# Side-chain replacements in a nanobody against thymidylate synthase

Target, thymidylate synthase from the TACK group (possibly a single domain): MTRTKSIFLWFSVGGLGLRDLRILALIHGWYGKRIVKNIEKRAPDWSVKAAKLPSGLPPILDDTEEYVEGVLKQVDGEAVDLLLFLSEEASTAQLLPDLAEALGAEAVIAPADDYGWLPRGLERQLAEELRSLGVYAVFPRPFCSLSGGEHPAVREFCRRFGAPKLKIRLSGGVVEEVEVVRGAPCGSTHYMAEKLRGVKAEEAPHLAGLYTQLYPCLATHTHDPAIKSSCGTIHISGELAMKAVEKALKEAQTP

Starting nanobody (VHH): EVQLVESGGGLVQPGGSLRLSCAASGFDFGSYYMSWVRQAPGKGLEWIGRIGRYGISDYNPSLKSLVTISRDNSKNTLYLQMNSLRAEDTATYYCARNKGPRPSGSVDVMDYWGQGTTVTVSS

Every complex described here was modeled, and every binding outcome is a prediction drawn from those models, not a measurement. Residues are numbered sequentially along each chain, not by an antibody scheme.

The site combined helical surface, including target V68, E69, L72 and E101 to L103, with the G77 to A79 loop and the strand residue R22. In the starting design, CDR2 made most of the contact: binder Y54 and I56 lay against this surface, S57 paired its backbone with the loop, and D58 reached target R22. Binder Y33 in CDR1 and R102 in CDR3 met target E101. Each mutant was made from, and compared with, the best design so far, called the working design.

## 1. D58E

Binder D58 formed a salt bridge with target R22 and rested against A79. Replacing it with glutamate sharply decreased predicted affinity. The mutant had no reliable placement on the target. Since the charge was preserved, the extra methylene probably put the carboxylate in an unsuitable position.

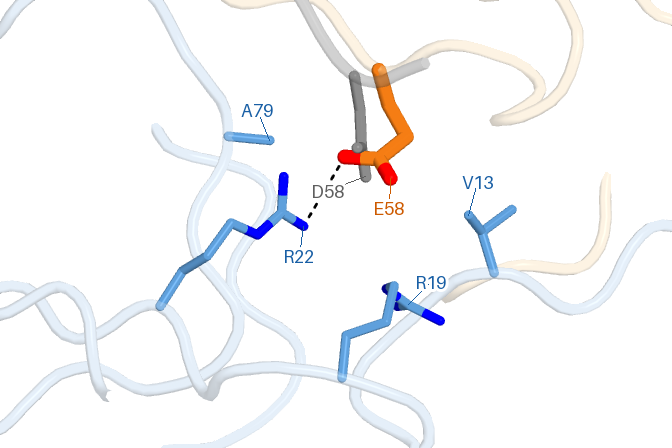
Binder D58E near target V13, R19, R22 and A79, with the old side chain in gray, the new one in orange and target residues in blue. These views use one predicted model apiece and draw its polar contacts as dashes; the description keeps to bonds found in a majority of the models.

## 2. D58V

The same aspartate, the partner of target R22, was changed to the small, branched valine. The calculation strongly disfavored this mutant and settled on no clear binding mode. Valine might suit the methyl group of target A79, but it offers nothing to an arginine, which likely mattered more.

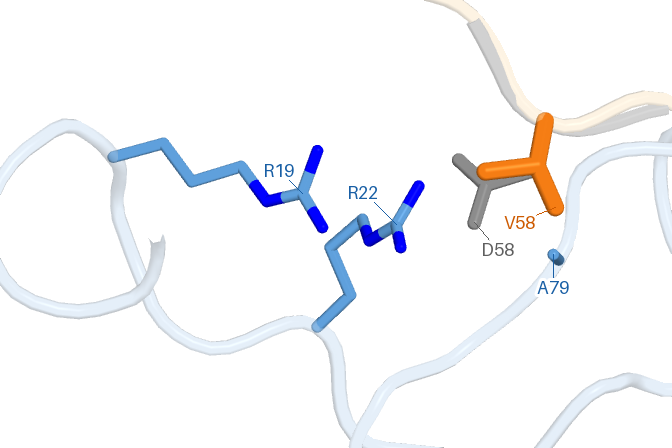
Binder D58V with target R19, R22 and A79.

## 3. D58N

Asparagine put a neutral amide of similar size in place of the carboxylate facing target R22 and A79. It underperformed by a wide margin in silico, and its position on the target was uncertain. Together, the replacements at 58 suggested a need for both negative charge and short reach. D58 stayed.

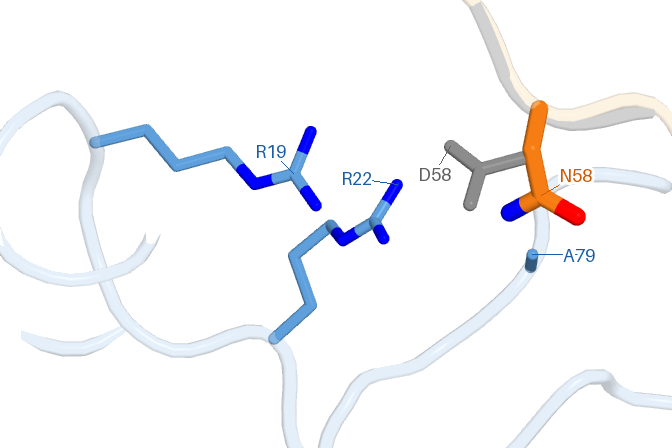
Binder D58N beside target R19, R22 and A79.

## 4. I56Q

Binder I56, which sat between the target's G77 to A79 loop and helical A102 and L103, became glutamine. Predicted affinity fell steeply, and no dependable complex emerged. A flexible, polar amide was probably a poor substitute for branched hydrocarbon against these alanines and leucine.

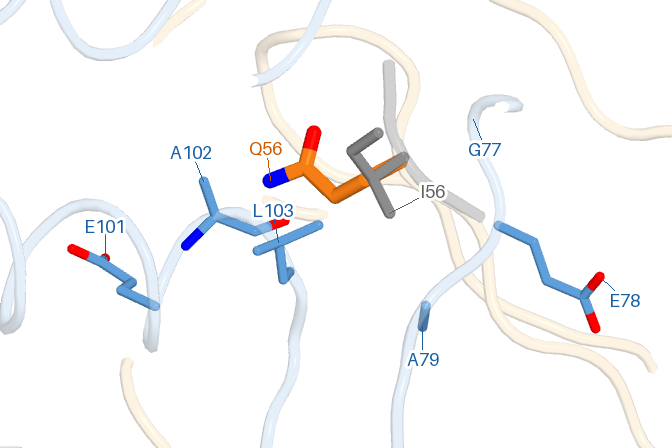
Binder I56Q among target G77, E78, A79, A102 and L103.

## 5. R102D

In CDR3, R102 lay against target E101 and L133, and aspartate shortened the side chain while reversing its charge. The mutant was heavily disfavored by the calculation, so the starting sequence remained the working design. No trustworthy contacts could be read, but repulsion from target E101 and nearby E106 was a plausible cause.

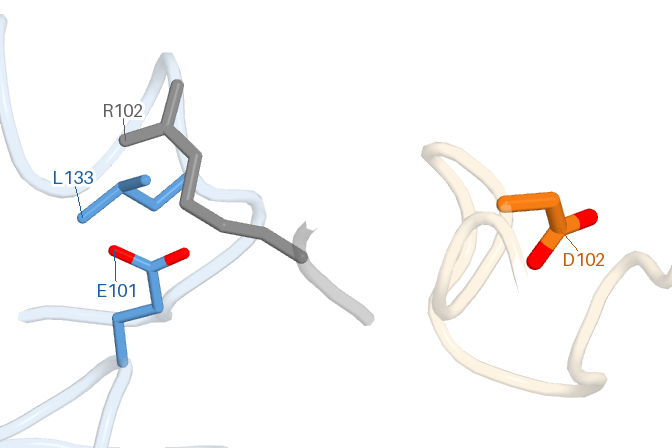
Binder R102D with target E101 and L133.

## 6. S106N

Binder S106 in CDR3 only grazed target W10, S12 and E106. With asparagine there, predicted affinity increased, and the mutant became the working design.

N106 hydrogen-bonded with target S12, including a backbone pairing, and rested against E106. Elsewhere, binder D58 gained a salt bridge to target R19, while binder R102 lost its packing on E101. Because the new hydrogen bonds involved backbone, asparagine may have helped by changing how the loop sat.

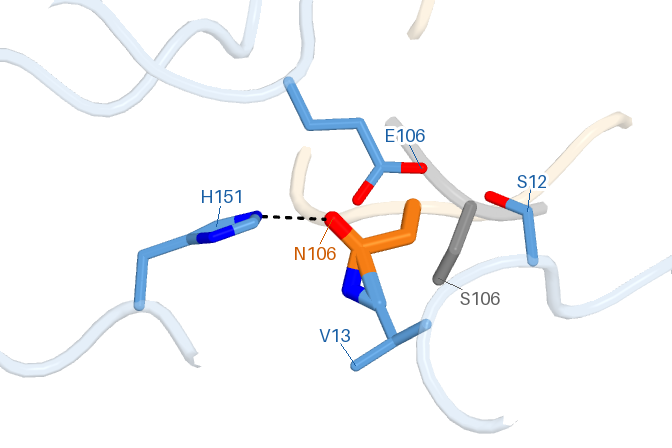
Binder S106N near target S12, V13, E106 and H151.

## 7. Y59F

This replacement removed the hydroxyl from Y59, a CDR2 residue in marginal contact with target R19 and E78. The mutant underperformed in silico and was set aside. F59 still brushed R19, and binder W113 picked up contact with target K5. These small differences did not explain the loss.

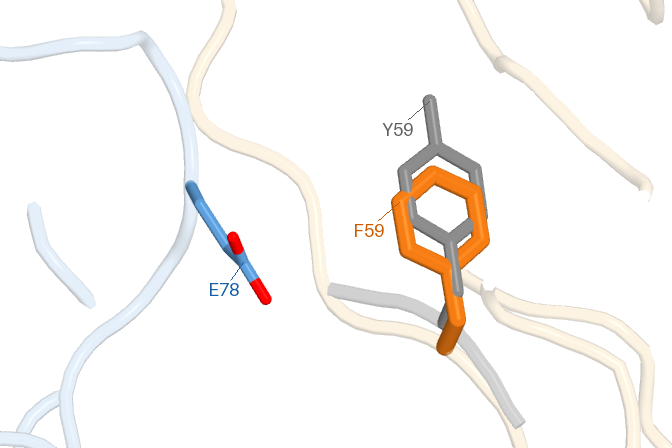
Binder Y59F beside target E78.

## 8. Y33W

Binder Y33, which hydrogen-bonded to the backbone of target E101, was enlarged to tryptophan. The calculation favored the replacement, and it was carried forward.

W33 also hydrogen-bonded to E101, and it lay against target E101, L103 and G104. The indole probably suited this helix end because it combines a hydrogen-bond donor with a broad, flat face, able to cover the backbone that a glycine leaves exposed.

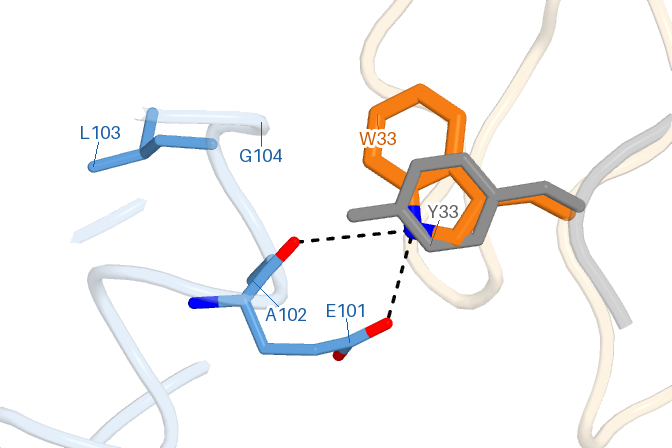
Binder Y33W with target E101, A102, L103 and G104.

## 9. P103G

Binder P103 in CDR3, in faint contact with target G134, was replaced by glycine. This mutant outperformed the working design in silico and took its place.

The nanobody shifted, and the G103 backbone hydrogen-bonded to target E106. Binder R50 met target G104 through packing and a hydrogen bond to its backbone, though it also approached the like-charged R22. Binder I56 lost contact with target L72, and binder R102 lost a salt bridge to E106. Removing proline frees a backbone NH and loosens the loop, which may have allowed a better overall fit.

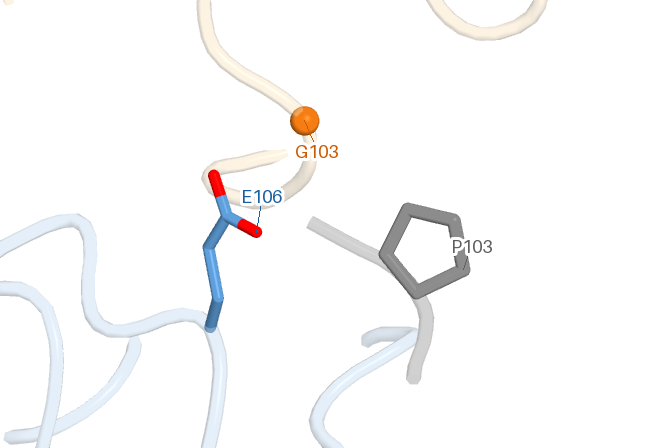
Binder P103G beside target E106.

## 10. I56W

Tryptophan was tried in place of binder I56, then nestled against target G77, E78, A79 and L103. A large decrease in predicted affinity followed, with no well-defined docking. The indole was probably too bulky for the space. Alongside I56Q, this pointed to a need for a compact hydrophobic side chain, and I56 was retained.

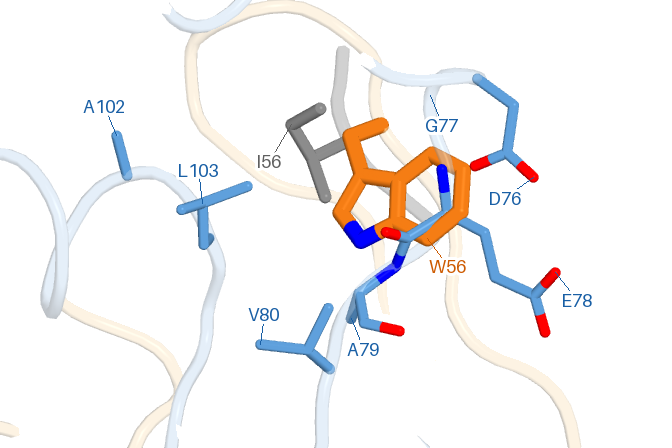
Binder I56W among target D76 to V80, A102 and L103.

## 11. N106S

Binder N106, which by now had no persistent contact with the target, was returned to serine. The reversal was disfavored by the calculation, so asparagine stayed.

S106 skimmed target S12 in a shifted complex. Binder R50 lost its packing on target G104, as did binder P101 on E101, while binder Y112 and W113 met target T4 and K5. Asparagine therefore seemed to act indirectly, perhaps through the shape of CDR3.

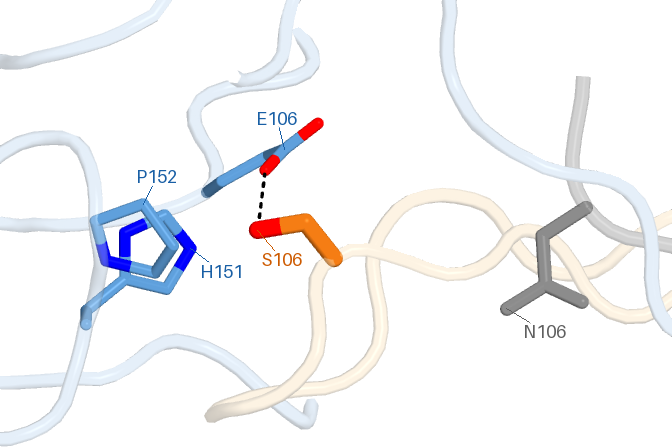
Binder N106S near target E106, H151 and P152.

## 12. W33Q and P101Y

Binder W33 became glutamine, and P101 in CDR3 became tyrosine. W33 had hydrogen-bonded to target E101 and covered L103 and G104, while P101 had rested on E101 and G104. In silico, the pair underperformed severely and was dropped.

The nanobody moved, leaving Q33 without a lasting contact and Y101 against target L133. Binder R50 lost its hold on G104, although binder N106 and V107 gained contact with target E106 and W10. Uncovering the helix end was a likely cost, but neither replacement could be blamed alone.

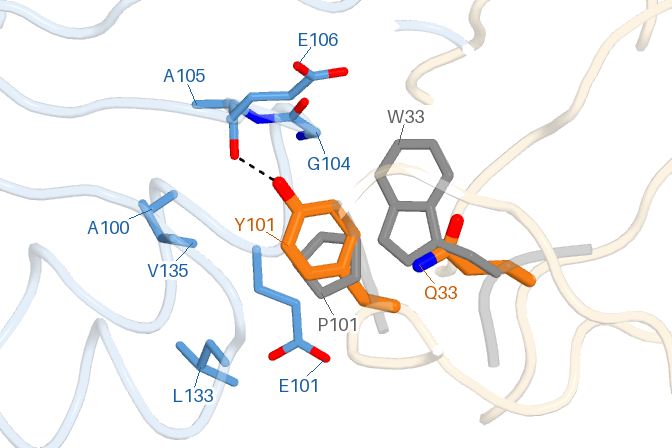
Binder W33Q and P101Y with target E101, G104, E106 and L133.

## 13. S104A and V107L

In CDR3, S104 became alanine and V107 became leucine. The serine had only glancing contact with target F8, F11, R19 and E106, and the valine with K5 and F8. Predicted affinity rose, and both replacements entered the working design.

In the shifted complex, A104 lightly touched target E106, and L107 lay against V13. Binder framework residue L45 also met V13 and paired its backbone with target G14. Binder R50 moved away from target R22 and gave up its packing on G104. A small hydrophobic cluster around V13 and reduced charge repulsion may both have helped, though the replacements were not tested separately.

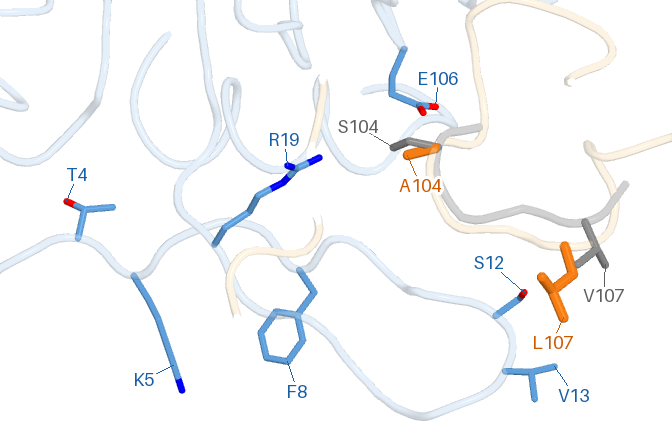
Binder S104A and V107L near target K5, F8, V13, R19 and E106.

## 14. R102G

Binder R102 now leaned on target E106 and G134 and hydrogen-bonded to the G134 backbone. Changing it to glycine left predicted affinity about the same, and the working design kept arginine.

G102 made only slight contact with target A105 and E106, but new hydrogen bonds from binder W33 to E101 and from the binder A104 backbone to E106 may have compensated. Arginine thus looked dispensable here, suggesting that R102D, in its earlier background, had suffered mainly from the added negative charge.

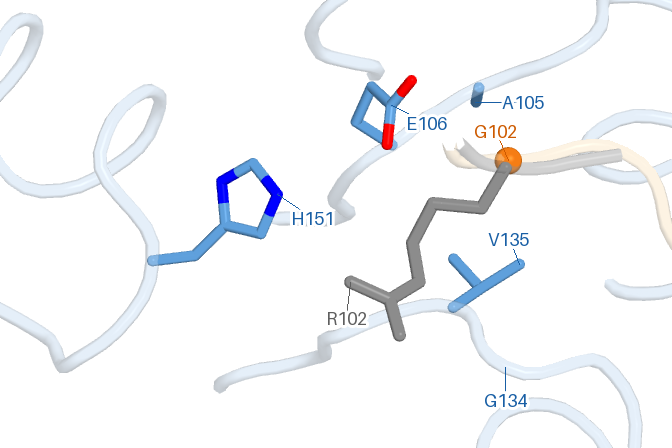
Binder R102G with target A105, E106, G134 and V135.

## 15. D58N

Asparagine was tried again at binder D58, which now bridged target R19 and R22 while touching A79. The calculation strongly disfavored it, and aspartate was kept.

N58 still rested on A79, but the salt bridges were gone, as were the contacts of binder L45 with target V13 and G14. The replacements accumulated elsewhere apparently could not make up for this charge.

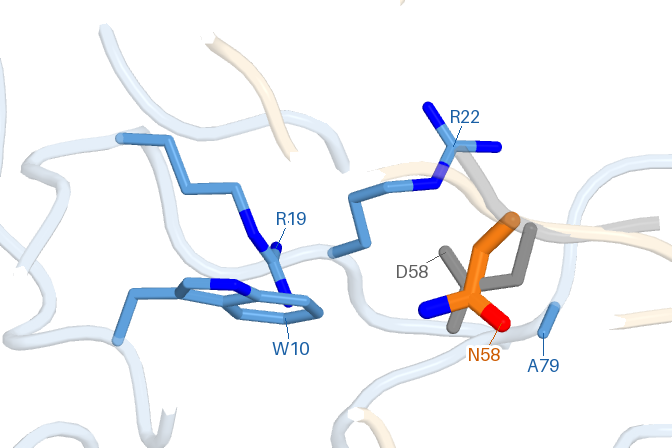
Binder D58N among target W10, R19, R22 and A79.

## 16. S31G

Binder S31 in CDR1, which scarcely reached target E101, became glycine. The mutant performed on a par with the working design in silico and was not adopted. G31 made no consistent contact, as might be expected of a peripheral position.

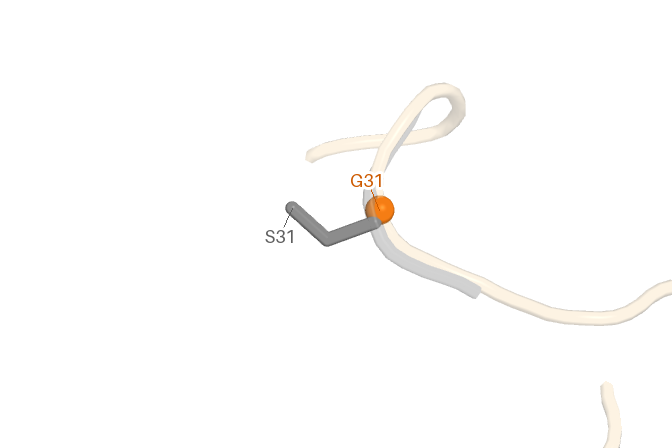
Binder S31G, with no target residue near enough to be drawn.

## The resulting design and what the target favors

The best design overall was mutant 13, carrying Y33W, P103G, S104A, S106N and V107L. It far outperformed the start in silico, and its interface was modeled with confidence.

Its sequence: EVQLVESGGGLVQPGGSLRLSCAASGFDFGSYWMSWVRQAPGKGLEWIGRIGRYGISDYNPSLKSLVTISRDNSKNTLYLQMNSLRAEDTATYYCARNKGPRGAGNLDVMDYWGQGTTVTVSS

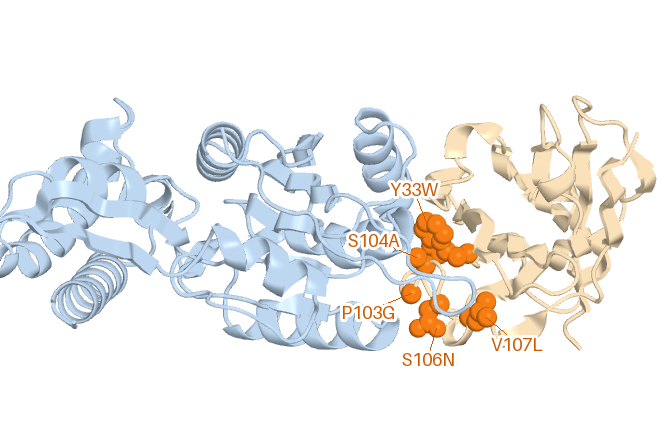
The whole complex, with the target in pale blue, the binder in pale orange and side chains that differ from the start as orange spheres.

The predictions favor a binder anchored through CDR2. Position 58 needs a short acidic side chain facing target R19 and R22, and position 56 a compact hydrophobic one between the G77 to A79 loop and L103. Around them, binder Y54 covers the helix from target E65 to L72, S57 pairs with the loop backbone, and K64 bridges to target E78, although these positions were not varied.

Beyond that anchor, the calculation favors tryptophan at 33 over target E101 to G104, glycine at 103 with its backbone available to target E106, and asparagine at 106. Alanine at 104 and leucine at 107 are favored as a pair, with the leucine joining binder L45 on target V13. Positions 31 and 102 tolerate glycine.

The predictions argue against lengthening or neutralizing D58, making position 56 polar or bulky, placing aspartate at 102, removing the Y59 hydroxyl, and combining W33Q with P101Y.